User: The target is an HTH arsR-type domain-containing protein from Actinomycetes.

Target sequence: MAEPRDDLIRDPRELRALAHPFRWKLIDLLSSEGQRTATQCAQALGESVAGCSYHLNMLAKYGFVEEVPDVKGRQKPWRMLRHHQSWSTEDMDDETVLAAEAASDALIEQEFAALRERLRRKSLEPLEWQTATGIRGHLEFLTAAEAEEVQAAMFAVLEKFADRHHDPAARPEGARPVRIFQATTVAPRRD

Starting binder: GIEGLGLSPKNLKDLTSYYQEMVETGNSEEAKYKLFSKFIKSHKPEVTKEEIKEYFKLVVKENQ

Computed backbone of the complex, before any changes:
Amino acid sequence: MAEPRDDLIRDPRELRALAHPFRWKLIDLLSSEGQRTATQCAQALGESVAGCSYHLNMLAKYGFVEEVPDVKGRQKPWRMLRHHQSWSTEDMDDETVLAAEAASDALIEQEFAALRERLRRKSLEPLEWQTATGIRGHLEFLTAAEAEEVQAAMFAVLEKFADRHHDPAARPEGARPVRIFQATTVAPRRD
Amino acid sequence: GIEGLGLSPKNLKDLTSYYQEMVETGNSEEAKYKLFSKFIKSHKPEVTKEEIKEYFKLVVKENQ
Repeated sequence: MAEPRDDLIRDPRELRALAHPFRWKLIDLLSSEGQRTATQCAQALGESVAGCSYHLNMLAKYGFVEEVPDVKGRQKPWRMLRHHQSWSTEDMDDETVLAAEAASDALIEQEFAALRERLRRKSLEPLEWQTATGIRGHLEFLTAAEAEEVQAAMFAVLEKFADRHHDPAARPEGARPVRIFQATTVAPRRD
Repeated sequence: GIEGLGLSPKNLKDLTSYYQEMVETGNSEEAKYKLFSKFIKSHKPEVTKEEIKEYFKLVVKENQ
């Protein structure tokens, strides 16, 4: 089920909560490594415990993460609640468009920092992962409908793995967190 | 003002920024105080509850 428009974030308050690059580091950490306490997040990301706790609480206010209930201990771990964050500016008012642009800026900043780090370290991975990963850019001459078709095809392929986000038992042996970032843009007209 | 707490420049900037975001997103006074208190205690555990309350009152006044 590839229904990206039904899953779009349309609340400007939720979009503004995502307009912080550090919150994307937290989302990436929890998505890839599973539940973590604020202290564990601070150790992993090089931020203060108080700072991580603050950002986690702001994400929780808008339903992106939650504390794991009924866990004994000094700190309860946090986990992802919403595993997909997507938005568009289509049919949105000016406030929501500005919030979406800020969320996009924050996502891009974190995404490219992470991309740069992983590319630098790629030769340290096993050969099977070196061949399965990489960076590719394409320039294609497409209609808007064809560009939409490309995006829909990718969502359809990825949807077959969707159960694996919150169910580790659905993950086959050898599965690792794979980051896939796709941006499709059209060049502005010059004439 | 809040500089009297002895927080590092980074921590002071972070606390100020977080407080402002909580104001802008409509958080209760209790939630803002809880943030303020937890942040200060995590970085300056020697600061008393009474001192935290006094600095919080100053921050609230300065942001009105």

Advisor: Every structure and outcome here is a computed prediction, with nothing measured in a lab.

User: With the starting binder as the reference, what does Lys10Arg + Leu35Val do?

Advisor: This variant is expected to be a much weaker binder. In the reference, Lys10 in the binder's first helix forms a salt bridge with target Glu47, and Leu35 in its second helix rests against target Tyr54. The variant cannot be placed reliably on the target. Arginine keeps the charge but changes its geometry, while valine has less reach than leucine, so either could be responsible.

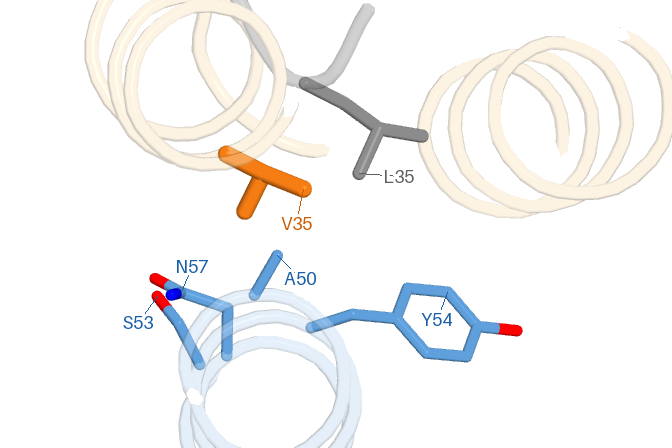
Leu35Val beside target Ala50, Ser53, Tyr54 and Asn57, with the old side chain gray, the new one orange and target residues blue. Throughout, dashed lines are the polar contacts of just the one model drawn; the text follows the consensus of the predictions, so the two can differ.

User: What about His43Lys, in the second helix?

Advisor: A much weaker binder is expected. His43 only grazes target Ser48 and Ala50, yet with lysine no dependable complex emerges. Such light contacts do not explain so large a loss.

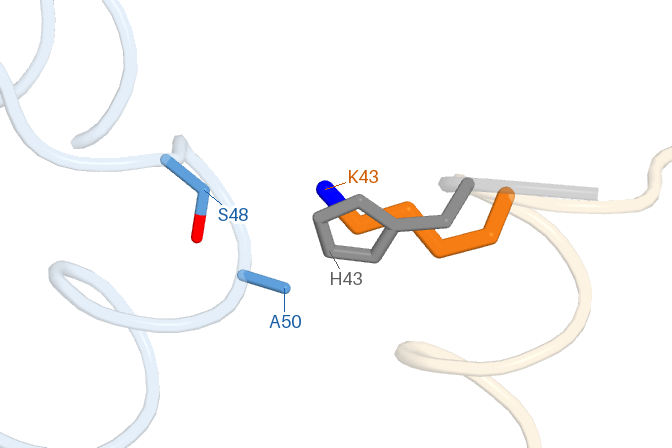
His43Lys near target Ser48 and Ala50.

User: How does Glu21Leu fare?

Advisor: It is expected to bind much more weakly. From the first helix, Glu21 hydrogen-bonds to target His20 and Tyr54, forms a salt bridge with target Arg23 and lies against target Met58. Leucine offers nonpolar surface but can make none of those polar interactions, which probably explains why the variant has no clear docking position.

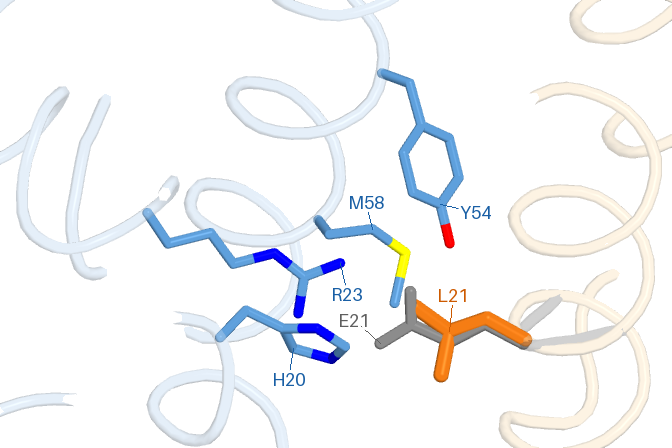
Glu21Leu laid onto the reference pose, with target His20, Arg23, Tyr54 and Met58.

User: And Ser42Glu?

Advisor: This one is expected to be a stronger binder, and it becomes the reference. Ser42, in the second helix, hardly reaches target Ala50. Glu42 settles against target Ser48 and Val49 and hydrogen-bonds to the backbone of Val49 and Ala50. These residues begin a target helix, where exposed backbone NH groups suit a negative charge, so the longer, acidic side chain plausibly caps that helix.

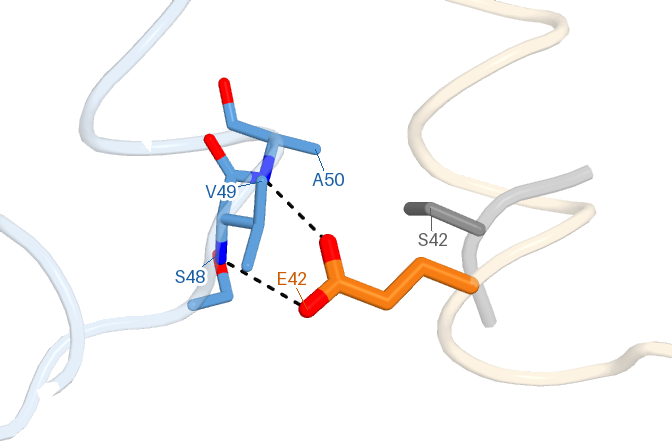
Ser42Glu with target Ser48, Val49 and Ala50.

User: What happens with Glu21Lys + Phe39Asn?

Advisor: The prediction is a much weaker binder, with no trustworthy placement. Lysine would put a positive charge by target Arg23, where Glu21 makes a salt bridge. In the second helix, small, polar asparagine replaces the ring that covers target Ala50. The result fits a need for glutamate at position 21, though the two effects cannot be separated.

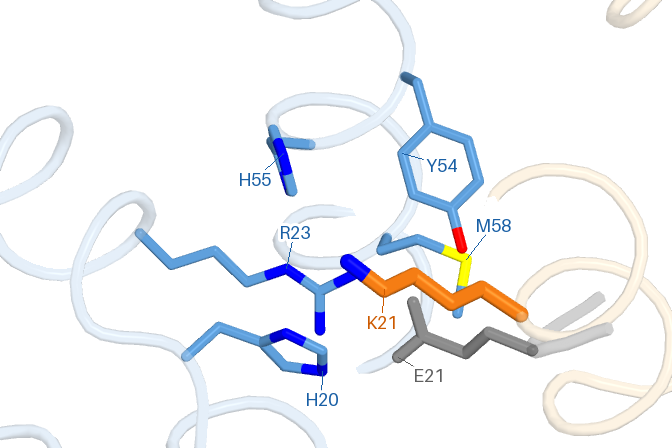
Glu21Lys laid onto the reference pose, with target His20, Arg23, Tyr54, His55 and Met58.

User: What does His43Asp do?

Advisor: It is expected to give a weaker binder. His43 brushes target Ser48 in the reference, whereas Asp43 makes no lasting contact, and binder Tyr18 also loses its packing against target Gly51. Since both lysine and aspartate fare worse than histidine, a simple charge preference seems unlikely. Histidine may help hold the binder's local shape.

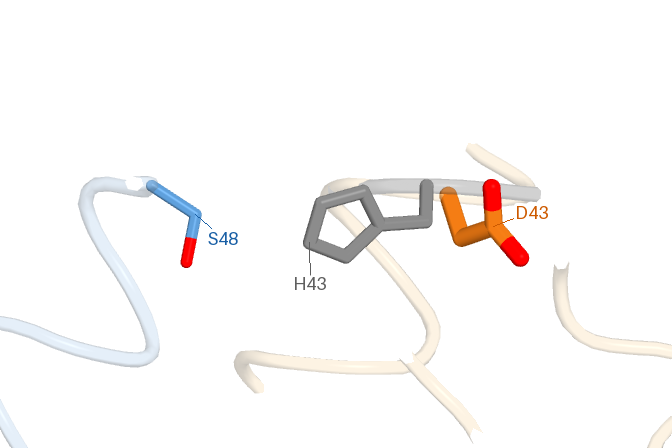
His43Asp near target Ser48.

User: How about Lys38Thr?

Advisor: Weaker binding is expected here too. Lys38, in the second helix, skims target Ala50 and Ser53, and Thr38 keeps only the faint contact with Ala50. That difference explains little. Threonine branches close to the backbone and tends to suit helices poorly, which may contribute.

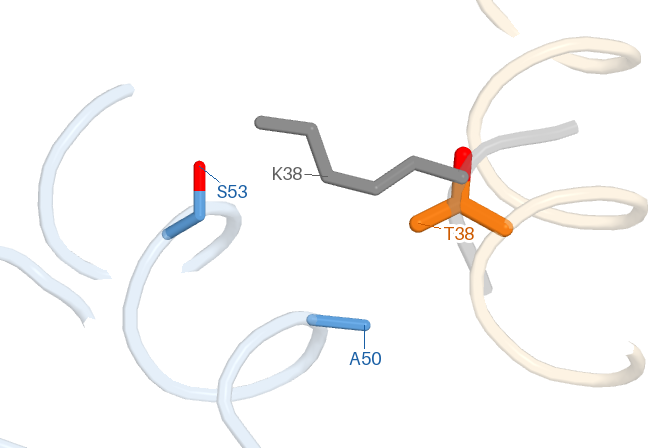
Lys38Thr beside target Ala50 and Ser53.

User: What comes of Asn27Asp + Lys38Asp?

Advisor: The pair is expected to make a stronger binder, and both substitutions join Glu42 in the reference. Asn27, in the loop between the binder's helices, only lightly meets target Met58 and Lys61, while Asp27 forms a salt bridge with Lys61. Binder Thr25 gains a hydrogen bond to that same lysine but loses its packing against Met58. Asp38, like threonine before it, just grazes target Ala50. The new charge pair is a plausible source of the gain, but neither substitution is tested alone.

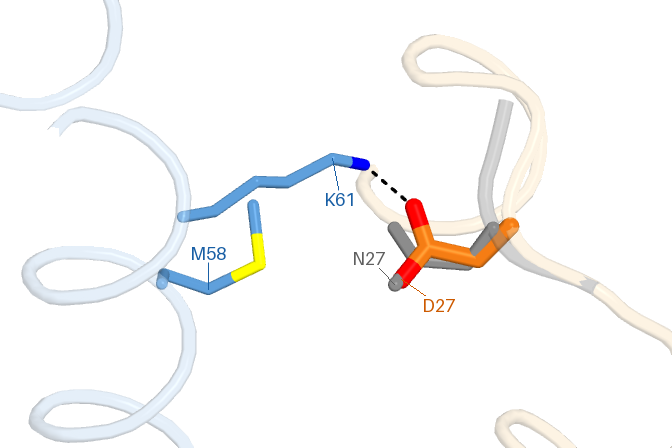
Asn27Asp with target Met58 and Lys61.

User: And Thr25Ile + Leu35Trp?

Advisor: That variant is expected to be a much weaker binder. Ile25, at the end of the first helix, lies against target Met58 and Lys61 but gives up threonine's hydrogen bonds to Lys61. Trp35 still contacts target Tyr54, as leucine does. Elsewhere, binder Glu21 gains packing against Tyr54, while binder Tyr18 loses its contact with target Gly51 and its backbone hydrogen bond to Tyr54. The missing polar bonds could be at fault, as could a shift in fit caused by the bulky tryptophan.

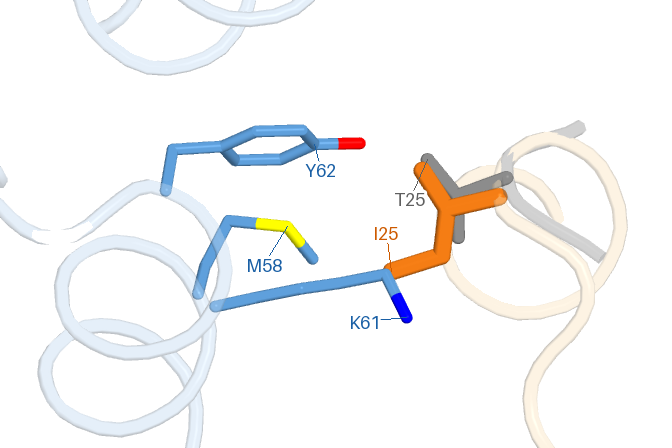
Thr25Ile beside target Met58, Lys61 and Tyr62.

User: What is the effect of Met22Asp + Glu42Leu?

Advisor: Binding is predicted to be much weaker, and the complex is too uncertain to read new contacts from. Met22, in the first helix, normally leans on target Tyr54, and a short, charged aspartate is a poor partner for that ring. Leucine cannot reproduce Glu42's hydrogen bonds to the backbone of target Val49 and Ala50. Both losses may matter.

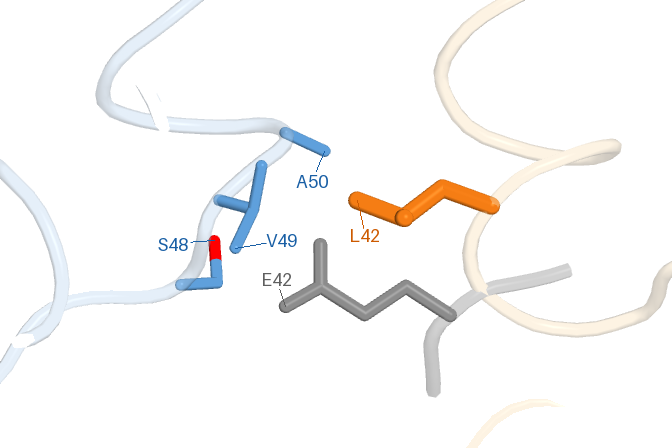
Glu42Leu with target Ser48, Val49 and Ala50.

User: How does Phe39Met compare?

Advisor: It is expected to bind about as well as the reference, which keeps Phe39. Methionine covers target Ala50 as phenylalanine does, suggesting that this spot accepts a sizeable nonpolar side chain with or without an aromatic ring.

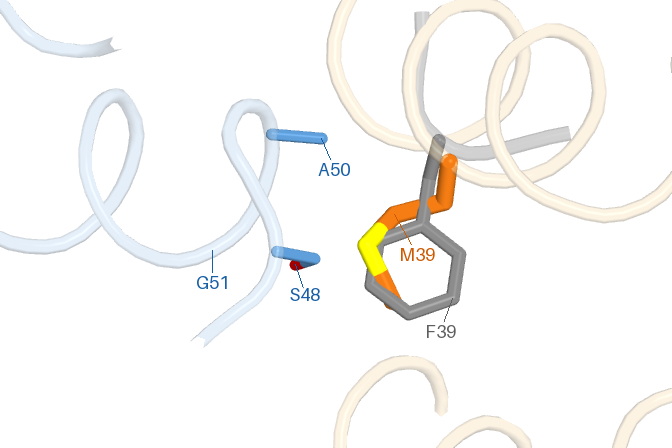
Phe39Met near target Ser48, Ala50 and Gly51.

User: What about Lys10Leu + Glu42Gln?

Advisor: A much weaker binder is expected, with no convincing arrangement on the target. Leucine removes the charge that pairs with target Glu47. Glutamine keeps glutamate's length and can still hydrogen-bond, but being neutral, it may hold the backbone of target Val49 and Ala50 less well. How the loss divides between them is unknown.

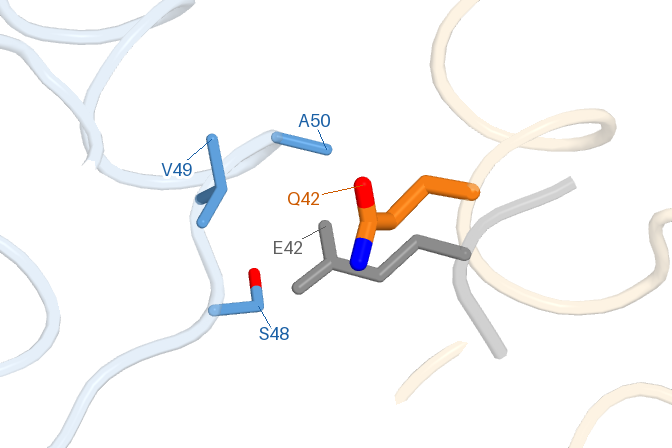
Glu42Gln with target Ser48, Val49 and Ala50.

User: And Met22Lys + Glu42Leu?

Advisor: This is also expected to be a much weaker binder, and its position on the target is unresolved. Lysine brings a charge to where Met22 meets target Tyr54, and leucine again removes the group that bonds to the target backbone. Because both charged replacements of Met22 come with Glu42Leu, neither shows how much the methionine itself matters.

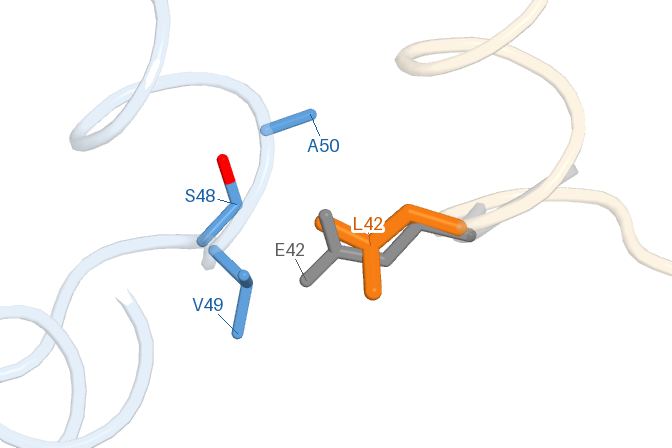
Glu42Leu laid onto the reference pose, with target Ser48, Val49 and Ala50.

User: What does Tyr18Val + Glu42Leu give?

Advisor: The expected result is a much weaker binder. In the reference, Tyr18 in the first helix spreads across target Gly51, Tyr54 and His55, with a backbone hydrogen bond to Tyr54 and another hydrogen bond to His55. No reliable complex is predicted for the variant. Valine is probably too small to cover that surface, but the accompanying loss of Glu42 obscures its share.

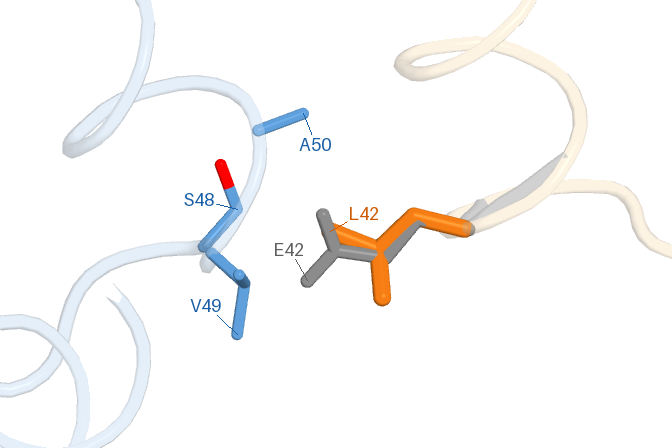
Glu42Leu overlaid on the reference pose, beside target Ser48, Val49 and Ala50.

User: How does Thr16Ile + Leu35Met fare?

Advisor: It is expected to be a stronger binder and becomes the reference. Position 16, in the first helix, has no consistent target contact as either residue. Met35 rests on target Tyr54 as leucine does, and binder Thr25 regains its packing against target Met58. Flexible methionine may fit the ring better, or isoleucine may steady the binder's helix, but the contacts do not settle the cause.

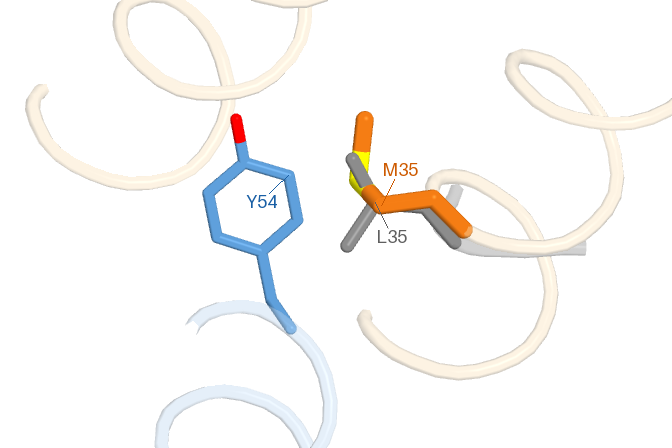
Leu35Met beside target Tyr54.

User: Which design ranks best overall?

Advisor: The current reference, carrying Thr16Ile + Asn27Asp + Leu35Met + Lys38Asp + Ser42Glu. It is expected to be a much stronger binder than the starting design, and its interface is predicted with confidence.

Final binder: GIEGLGLSPKNLKDLISYYQEMVETGDSEEAKYKMFSDFIKEHKPEVTKEEIKEYFKLVVKENQ

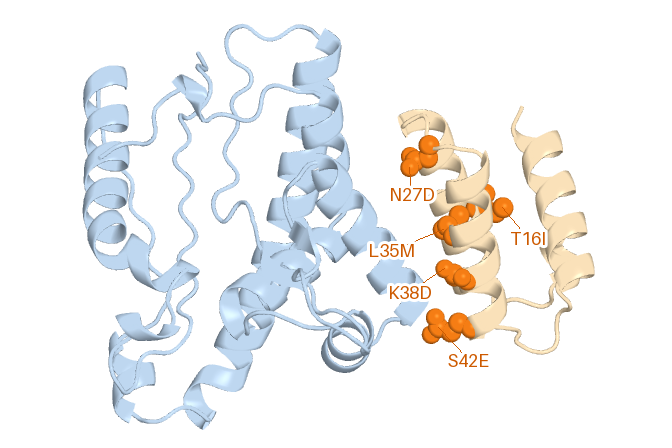
The whole final complex, with the target pale blue, the binder pale orange and side chains that differ from the start as orange spheres.

User: What does this target want from a binder?

Advisor: The predictions favor acidic side chains placed around a nonpolar center. The clearest cases, each supported by a lone substitution, are binder Glu21, facing target His20, Arg23 and Tyr54, and binder Glu42, meeting the backbone of target Val49 and Ala50. Paired substitutions also point to binder Asp27 and Thr25 as polar partners for target Lys61, and to binder Lys10 opposite target Glu47.

In the center, the favored design surrounds target Tyr54 with the binder's aromatic Tyr18 and flexible, nonpolar Met22 and Met35, although none of these positions is varied alone. Either phenylalanine or methionine at binder position 39 serves to cover target Ala50.

The predictions argue against replacing either key glutamate, putting lysine or aspartate at binder position 43, or using threonine at position 38, even though those last two sites make little contact. Less certainly, since other substitutions come with them, they disfavor a small residue at binder position 18, a charge at 22, isoleucine at 25, valine or tryptophan at 35, and asparagine at 39.